Side-chain swaps in a nanobody against the HicA toxin

The target was HicA, the toxin of a toxin-antitoxin system from Alphaproteobacteria: MDHRHRKVLHALFAHPVSGNINFTSVQHMLTELGADIDNRSGARIGVTLKGHTVVFHHAHKTLPVEEVLQVKKFLTDSGIDPADYPV

The starting nanobody, numbered sequentially rather than by an antibody scheme: EVQLLESGGGLVQPGGSLRLSCAASGRTSSISSMGWFRQAPGKGREFVATINEITGRTYYGDSVKGRFTISRDNSKNTAYLQMNSLRAEDTAVYYCAASYALLTPEDREDDVEYWGQGTQVTVSS

Predicted complex (target, then binder):
Amino acid sequence: MDHRHRKVLHALFAHPVSGNINFTSVQHMLTELGADIDNRSGARIGVTLKGHTVVFHHAHKTLPVEEVLQVKKFLTDSGIDPADYPV
Amino acid sequence: EVQLLESGGGLVQPGGSLRLSCAASGRTSSISSMGWFRQAPGKGREFVATINEITGRTYYGDSVKGRFTISRDNSKNTAYLQMNSLRAEDTAVYYCAASYALLTPEDREDDVEYWGQGTQVTVSS
Repeated sequence: MDHRHRKVLHALFAHPVSGNINFTSVQHMLTELGADIDNRSGARIGVTLKGHTVVFHHAHKTLPVEEVLQVKKFLTDSGIDPADYPV
Repeated sequence: EVQLLESGGGLVQPGGSLRLSCAASGRTSSISSMGWFRQAPGKGREFVATINEITGRTYYGDSVKGRFTISRDNSKNTAYLQMNSLRAEDTAVYYCAASYALLTPEDREDDVEYWGQGTQVTVSS
């Protein structure tokens, strides 16, 4: 995985939770992990990876903290561990 | 696939109380919100209440704030809607809803991924 995307992955798991993570960067990182991206109506983005699905609102350049937590859980449930992608 | 099994409901006098339950089964790990919408005769489905499955934060429609309380059990697979101070205008079919998205009062029924079978609530003097 691209080093830029490894940084995005680690940022999603940072403590405290960051409210400054770029949405488009997360979308590109998810695609590199093999996720399917589905553009839905109303600025919604559906993401499927290894049988797990999450839906976000892409209303702003950065992810709201609640969506960061949502993505973090989605990645964990999908078996993605940041330790496997060292920066 | 997620299946939602609802229980509760019935006939109650104005000012009375009811408690609805919704048990989720199947691949529930991806569900980000659970809650209820309701549908009165001749109307669309109206947002009632949801709970964020990750944080536990709750959201309520304006018409039910202060009267209805949404909660979950420890397993987080069952949601409950405590409905107090019921009014005739609360008469509707109540549908349990589950979504991969975080559902708030601004969201509509097309953001819901799974629906329960519906439970009739009738408030009649």

All structures and binding changes here were computed, and none was measured in the lab.

1. S29N in CDR1, R57M in CDR2, and Y100N and D111S in CDR3 were tried together. The backbone of binder Ser29 had hydrogen-bonded to target Lys73, while Arg57 and Asp111 formed salt bridges with target Glu66 and Arg44, respectively. Binder Tyr100 lay against the target strand Thr53 to Val55, its backbone hydrogen-bonded to target Val55 and Gln70. The set was predicted to weaken binding greatly. No reliable pose emerged, and although losing the aromatic ring was a plausible cause, no single swap could be blamed.

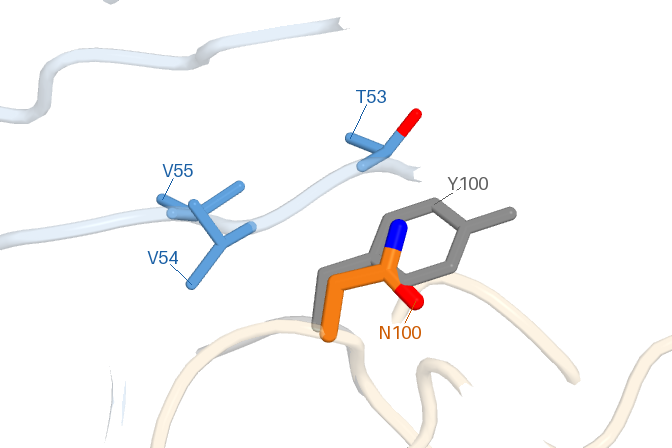
Y100N laid onto the earlier pose beside target Thr53, Val54 and Val55, with the old side chain gray, the new one orange and target residues blue. Throughout, dashed lines are the polar contacts of just the one model drawn; a bond that most other predictions lack is treated as absent in the text.

2. S29D changed only the CDR1 serine whose backbone bonded to target Lys73. It was predicted to be strongly deleterious. The nanobody could not be placed with confidence, perhaps because a carboxylate at this spot was repelled by nearby target Asp77.

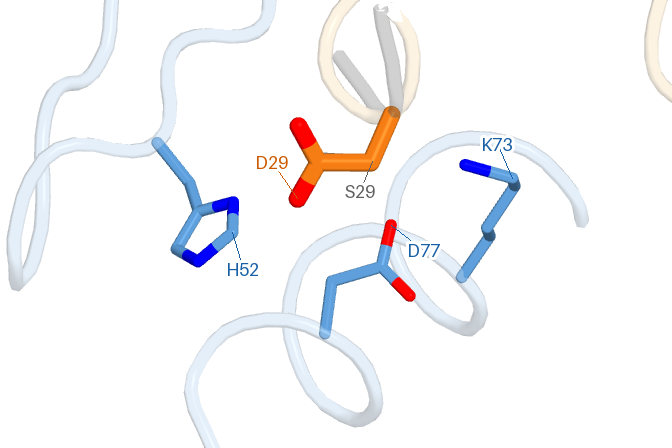
S29D laid onto the earlier pose, with target His52, Lys73 and Asp77.

3. N52Y enlarged a CDR2 residue that only grazed target Glu66. The swap was predicted to be neutral and was not kept. The new ring rested against that glutamate, but binder Tyr59 lost its hydrogen bond to it and binder Ile54 lost contact with target Gln70, so gains and losses may have cancelled.

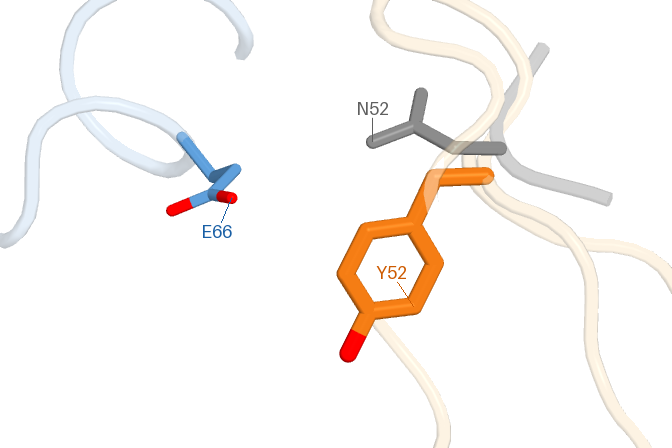
N52Y beside target Glu66.

4. S32T, T55Y, A101V and D107Y spanned all three CDRs. Binder Ser32 had touched and hydrogen-bonded to target Gln70, and Thr55 skimmed target Glu66 and Leu69. In CDR3, Ala101 sat against target Val55, and Asp107 formed a salt bridge with target Arg44. Together the swaps were predicted to impair binding severely. There was no dependable pose to inspect, but all four added bulk, so crowding was one possibility.

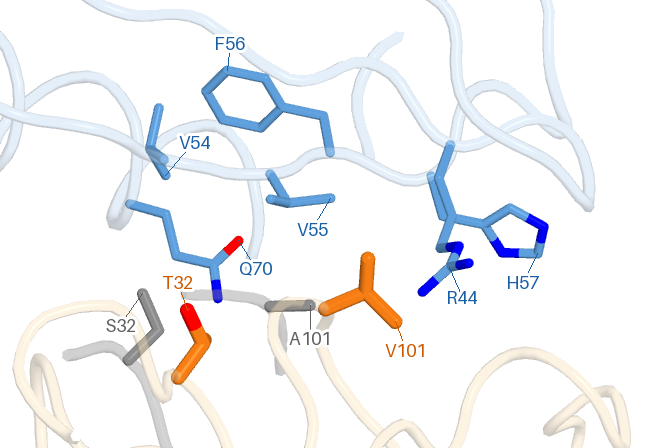
A101V and S32T, with target Arg44, Val54 to His57, and Gln70.

5. D107Y was then made alone, removing that CDR3 salt bridge to target Arg44. It was predicted to improve binding and became the running best. The tyrosine found no steady partner, while binder Asp110 took up a salt bridge with target Arg44 and binder Tyr59 lost its bond to target Glu66. These contacts did not clearly explain the gain, though the result suggested that trial 4's trouble involved its other swaps.

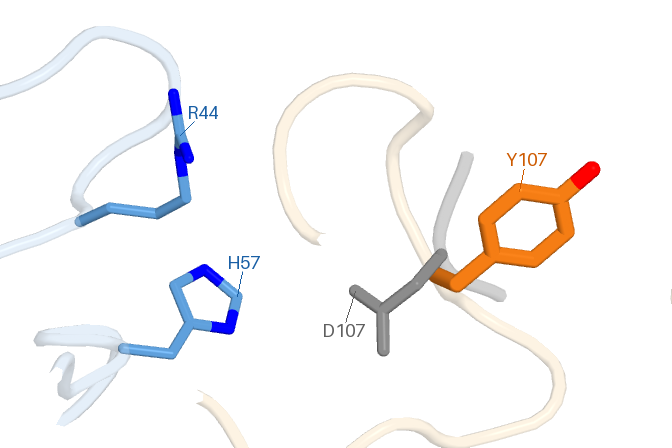
D107Y with target Arg44 and His57.

6. S30D in CDR1 came with Y100F, L102V and E113F in CDR3. Binder Ser30 had hydrogen-bonded to the backbone of target Thr53, and Tyr100 covered the same strand. Binder Leu102 touched target Glu66 and Gln70, and Glu113 formed a salt bridge with target Arg40. The combination was predicted to strengthen binding, and all four swaps were carried forward. Binder Asp30 kept the backbone bond, added a hydrogen bond to target His52 and nestled against target His52 and Thr53, despite the like charge of target Asp77 nearby. In CDR3, Phe100 retained both backbone bonds and contact with target Thr53, Val102 touched target Gln70, and Phe113 made a hydrophobic contact with target Val55. Elsewhere, binder Tyr59 regained its bond to target Glu66, while binder Arg27 lost one to target Gly51. A better fit along the strand may have helped, but this trial could not apportion the credit.

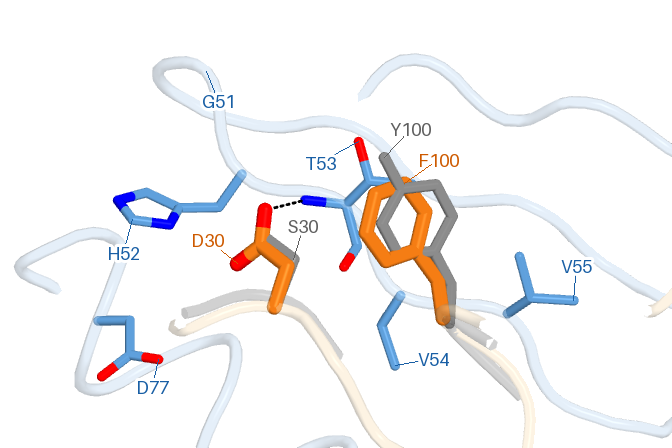
Y100F and S30D, with target Gly51 to Val55 and Asp77.

7. S29G removed the side chain from the CDR1 residue bonded to target Lys73. Predicted binding was essentially unchanged, and the running best kept its serine. Glycine made the same hydrogen bond, presumably because it required only the backbone.

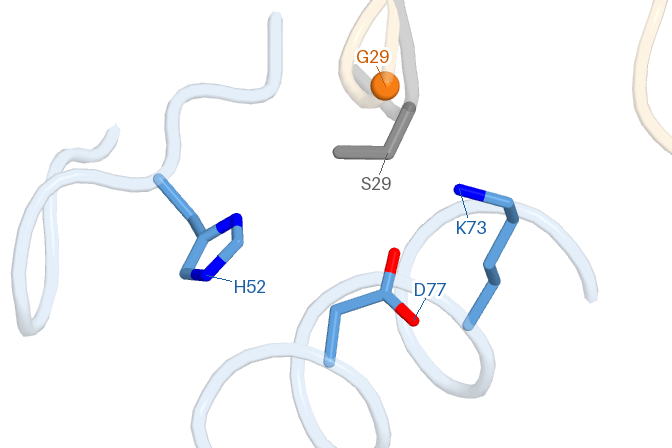
S29G with target His52, Lys73 and Asp77.

8. D30N neutralized the CDR1 aspartate that engaged target His52 and Thr53 near target Asp77. This was predicted to weaken binding sharply. Asparagine held on to the histidine but lost both the packing and the backbone bond at the threonine, and binder Asp110 lost a bond to target Ser41. An amide replaces one acceptor oxygen with a donor group, which may have kept it from satisfying both partners at once.

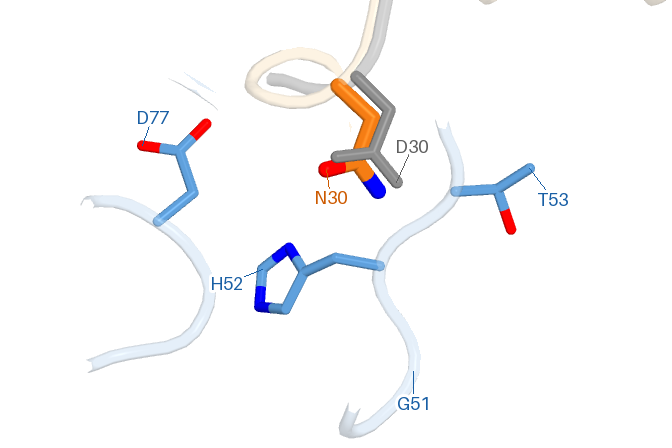
D30N with target Gly51, His52, Thr53 and Asp77.

9. F100S replaced the CDR3 ring that lay on target Thr53, at the position whose backbone bonded to target Val55 and Gln70. The swap was predicted to be highly deleterious. No trustworthy pose remained, suggesting that the ring helped seat the loop against the strand.

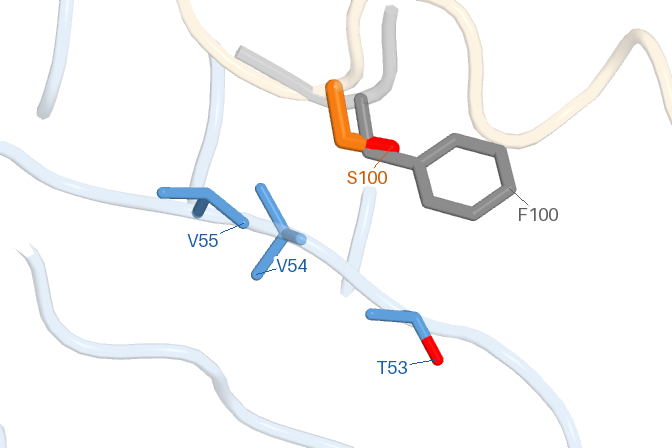
F100S with target Thr53, Val54 and Val55.

10. S29A, R57F, Y59A and R108K were combined. Binder Ser29 had its backbone bond to target Lys73, and in CDR2, Arg57 brushed target Glu66 while Tyr59 hydrogen-bonded to it. Arg108 in CDR3 bonded to target Ser41 and leaned on target Ser41, Gly42 and Arg44. Binding was predicted to be greatly impaired. In the binder, Ala29 kept the backbone bond and Phe57 remained marginal, but Ala59 and Lys108 had no steady contacts, and Val102 and Asp110 also lost interactions. The accumulated losses probably outweighed a new bond from binder Asp111 to target His57.

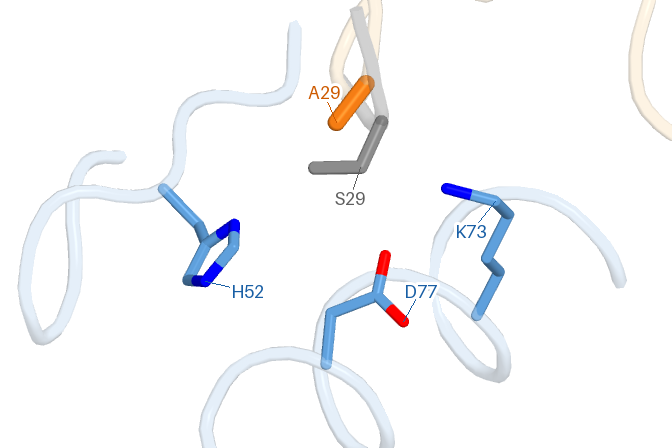
S29A with target His52, Lys73 and Asp77.

11. A101F put a ring in place of the CDR3 methyl group that touched target Val55. It was predicted to weaken binding drastically. No reliable pose was found, and the likeliest reading was that there was too little room so close to the target strand, which would also fit the valine in trial 4.

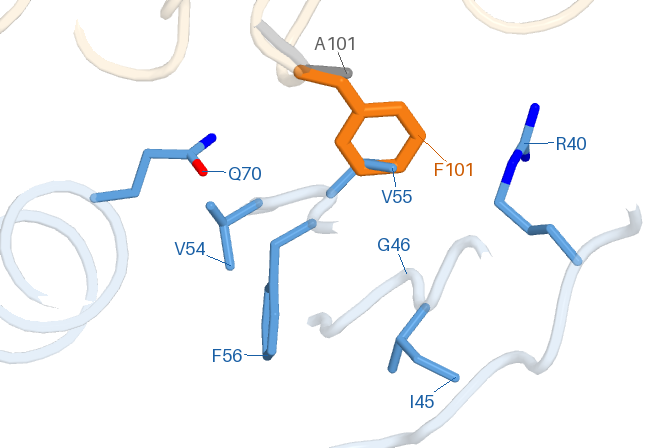
A101F laid onto the earlier pose, with target Arg40, Ile45, Gly46, Val54 to Phe56, and Gln70.

12. R108G removed the CDR3 side chain that lay against target Ser41, Gly42 and Arg44. The swap was predicted to be beneficial and joined the running best. Glycine made no lasting contact, and binder Asp110 lost its bonds to target Arg40 and Ser41. However, target His57 gained packing from binder Tyr107 and a hydrogen bond from binder Asp111. Relieving repulsion between the two arginines, or making the loop more flexible, may have allowed this arrangement.

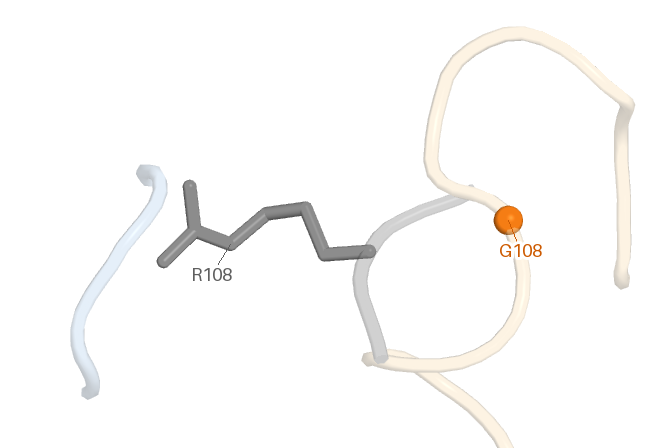
R108G, with the old binder laid onto the new pose and no target residue near enough to draw.

13. D30Y, R57N, Y59K and D110E went in together. Binder Asp30 had gripped target His52 and Thr53, Arg57 and Tyr59 held target Glu66 through a salt bridge and a hydrogen bond, and Asp110 scarcely reached target Arg44. The group was predicted to be severely deleterious. Without a credible pose the cause stayed uncertain, though disturbing polar contacts in both CDR1 and CDR2 could account for it.

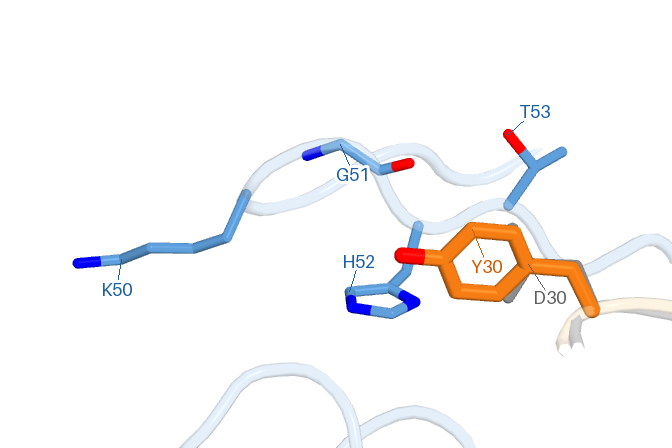
D30Y laid onto the earlier pose, with target Lys50 to Thr53.

14. Y107D restored the starting CDR3 residue where tyrosine now rested on target His57. The reversal was predicted to impair binding heavily. Aspartate hardly reached the histidine, and binder Asp111 lost its bond there while settling against target Arg44. In this version of the loop, the ring seemed both to supply packing and to help position that nearby aspartate.

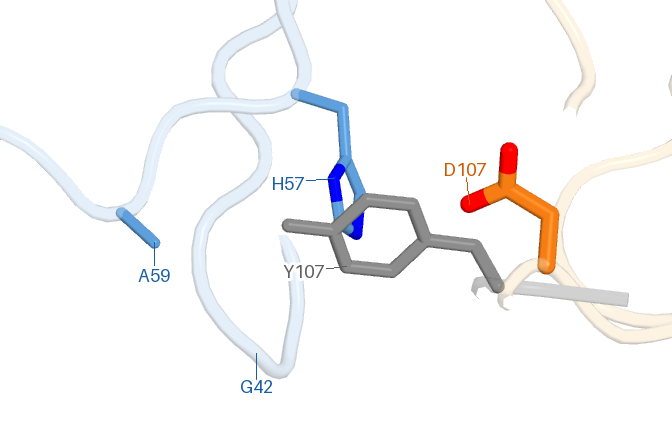
Y107D with target Gly42, His57 and Ala59.

15. F100T put a small, branched side chain in place of the CDR3 ring covering target Thr53 and Val55. Much weaker binding was predicted. Both backbone hydrogen bonds survived but the packing vanished, implying that those bonds needed the support of a large side chain.

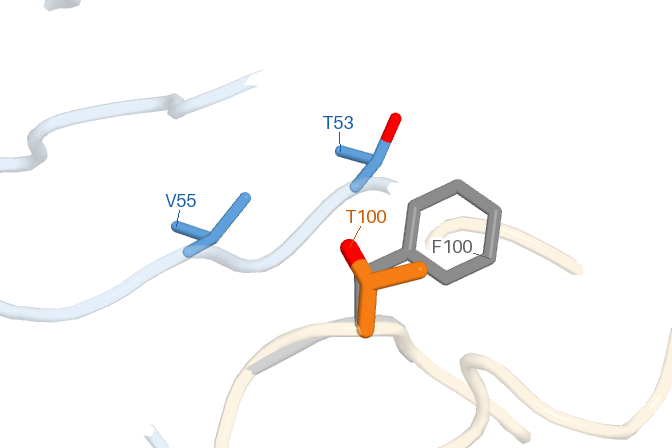
F100T with target Thr53 and Val55.

16. D30S returned the CDR1 aspartate bonded to target His52 and Thr53 to its starting identity. This was predicted to be strongly deleterious. Serine made only glancing contact with either partner, supporting the inference that the aspartate had contributed to the gain in trial 6.

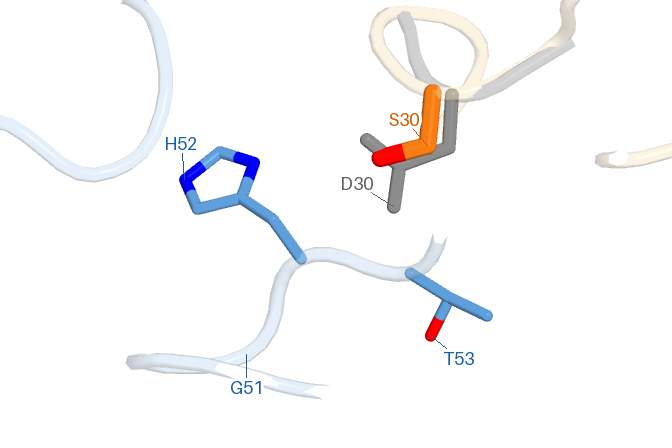
D30S with target Gly51, His52 and Thr53.

The best design overall came from trial 12. It carried S30D, Y100F, L102V, D107Y, R108G and E113F, had a confidently modelled interface, and was predicted to bind far better than the starting nanobody.

Its sequence: EVQLLESGGGLVQPGGSLRLSCAASGRTSDISSMGWFRQAPGKGREFVATINEITGRTYYGDSVKGRFTISRDNSKNTAYLQMNSLRAEDTAVYYCAASFAVLTPEYGEDDVFYWGQGTQVTVSS

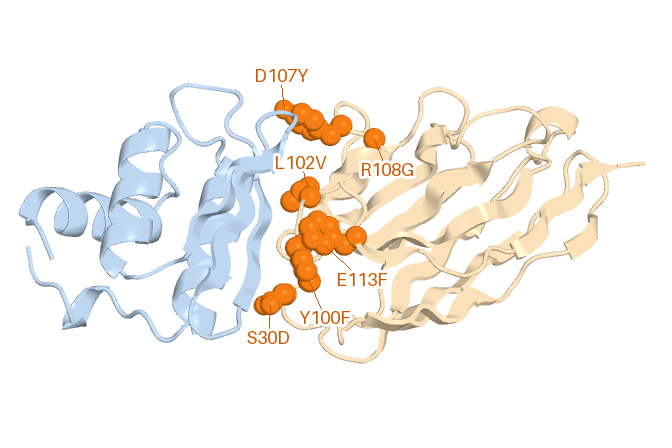
The whole final complex, with HicA pale blue, the nanobody pale orange and the side chains that differ from the start as orange spheres.

The predictions favored a binder that engaged HicA's strand from His52 to His57. That meant aspartate at binder position 30, bonding to both target His52 and Thr53, and an aromatic ring at 100, above backbone bonds to target Val55 and Gln70. They also favored a small alanine at 101, tyrosine at 107 against target His57, and glycine over arginine at 108.

Other contacts in the best design were never tested singly. Binder Ser32, Ile54 and Val102 met the target helix at Gln70, binder Arg57 and Tyr59 gave target Glu66 polar partners, binder Asp111 paired with target Arg44 and His57, and binder Phe113 covered target Val55.

In the binder, the predictions argued against aspartate at 29 or 107, asparagine or serine at 30, small polar residues at 100, and a bulky ring at 101.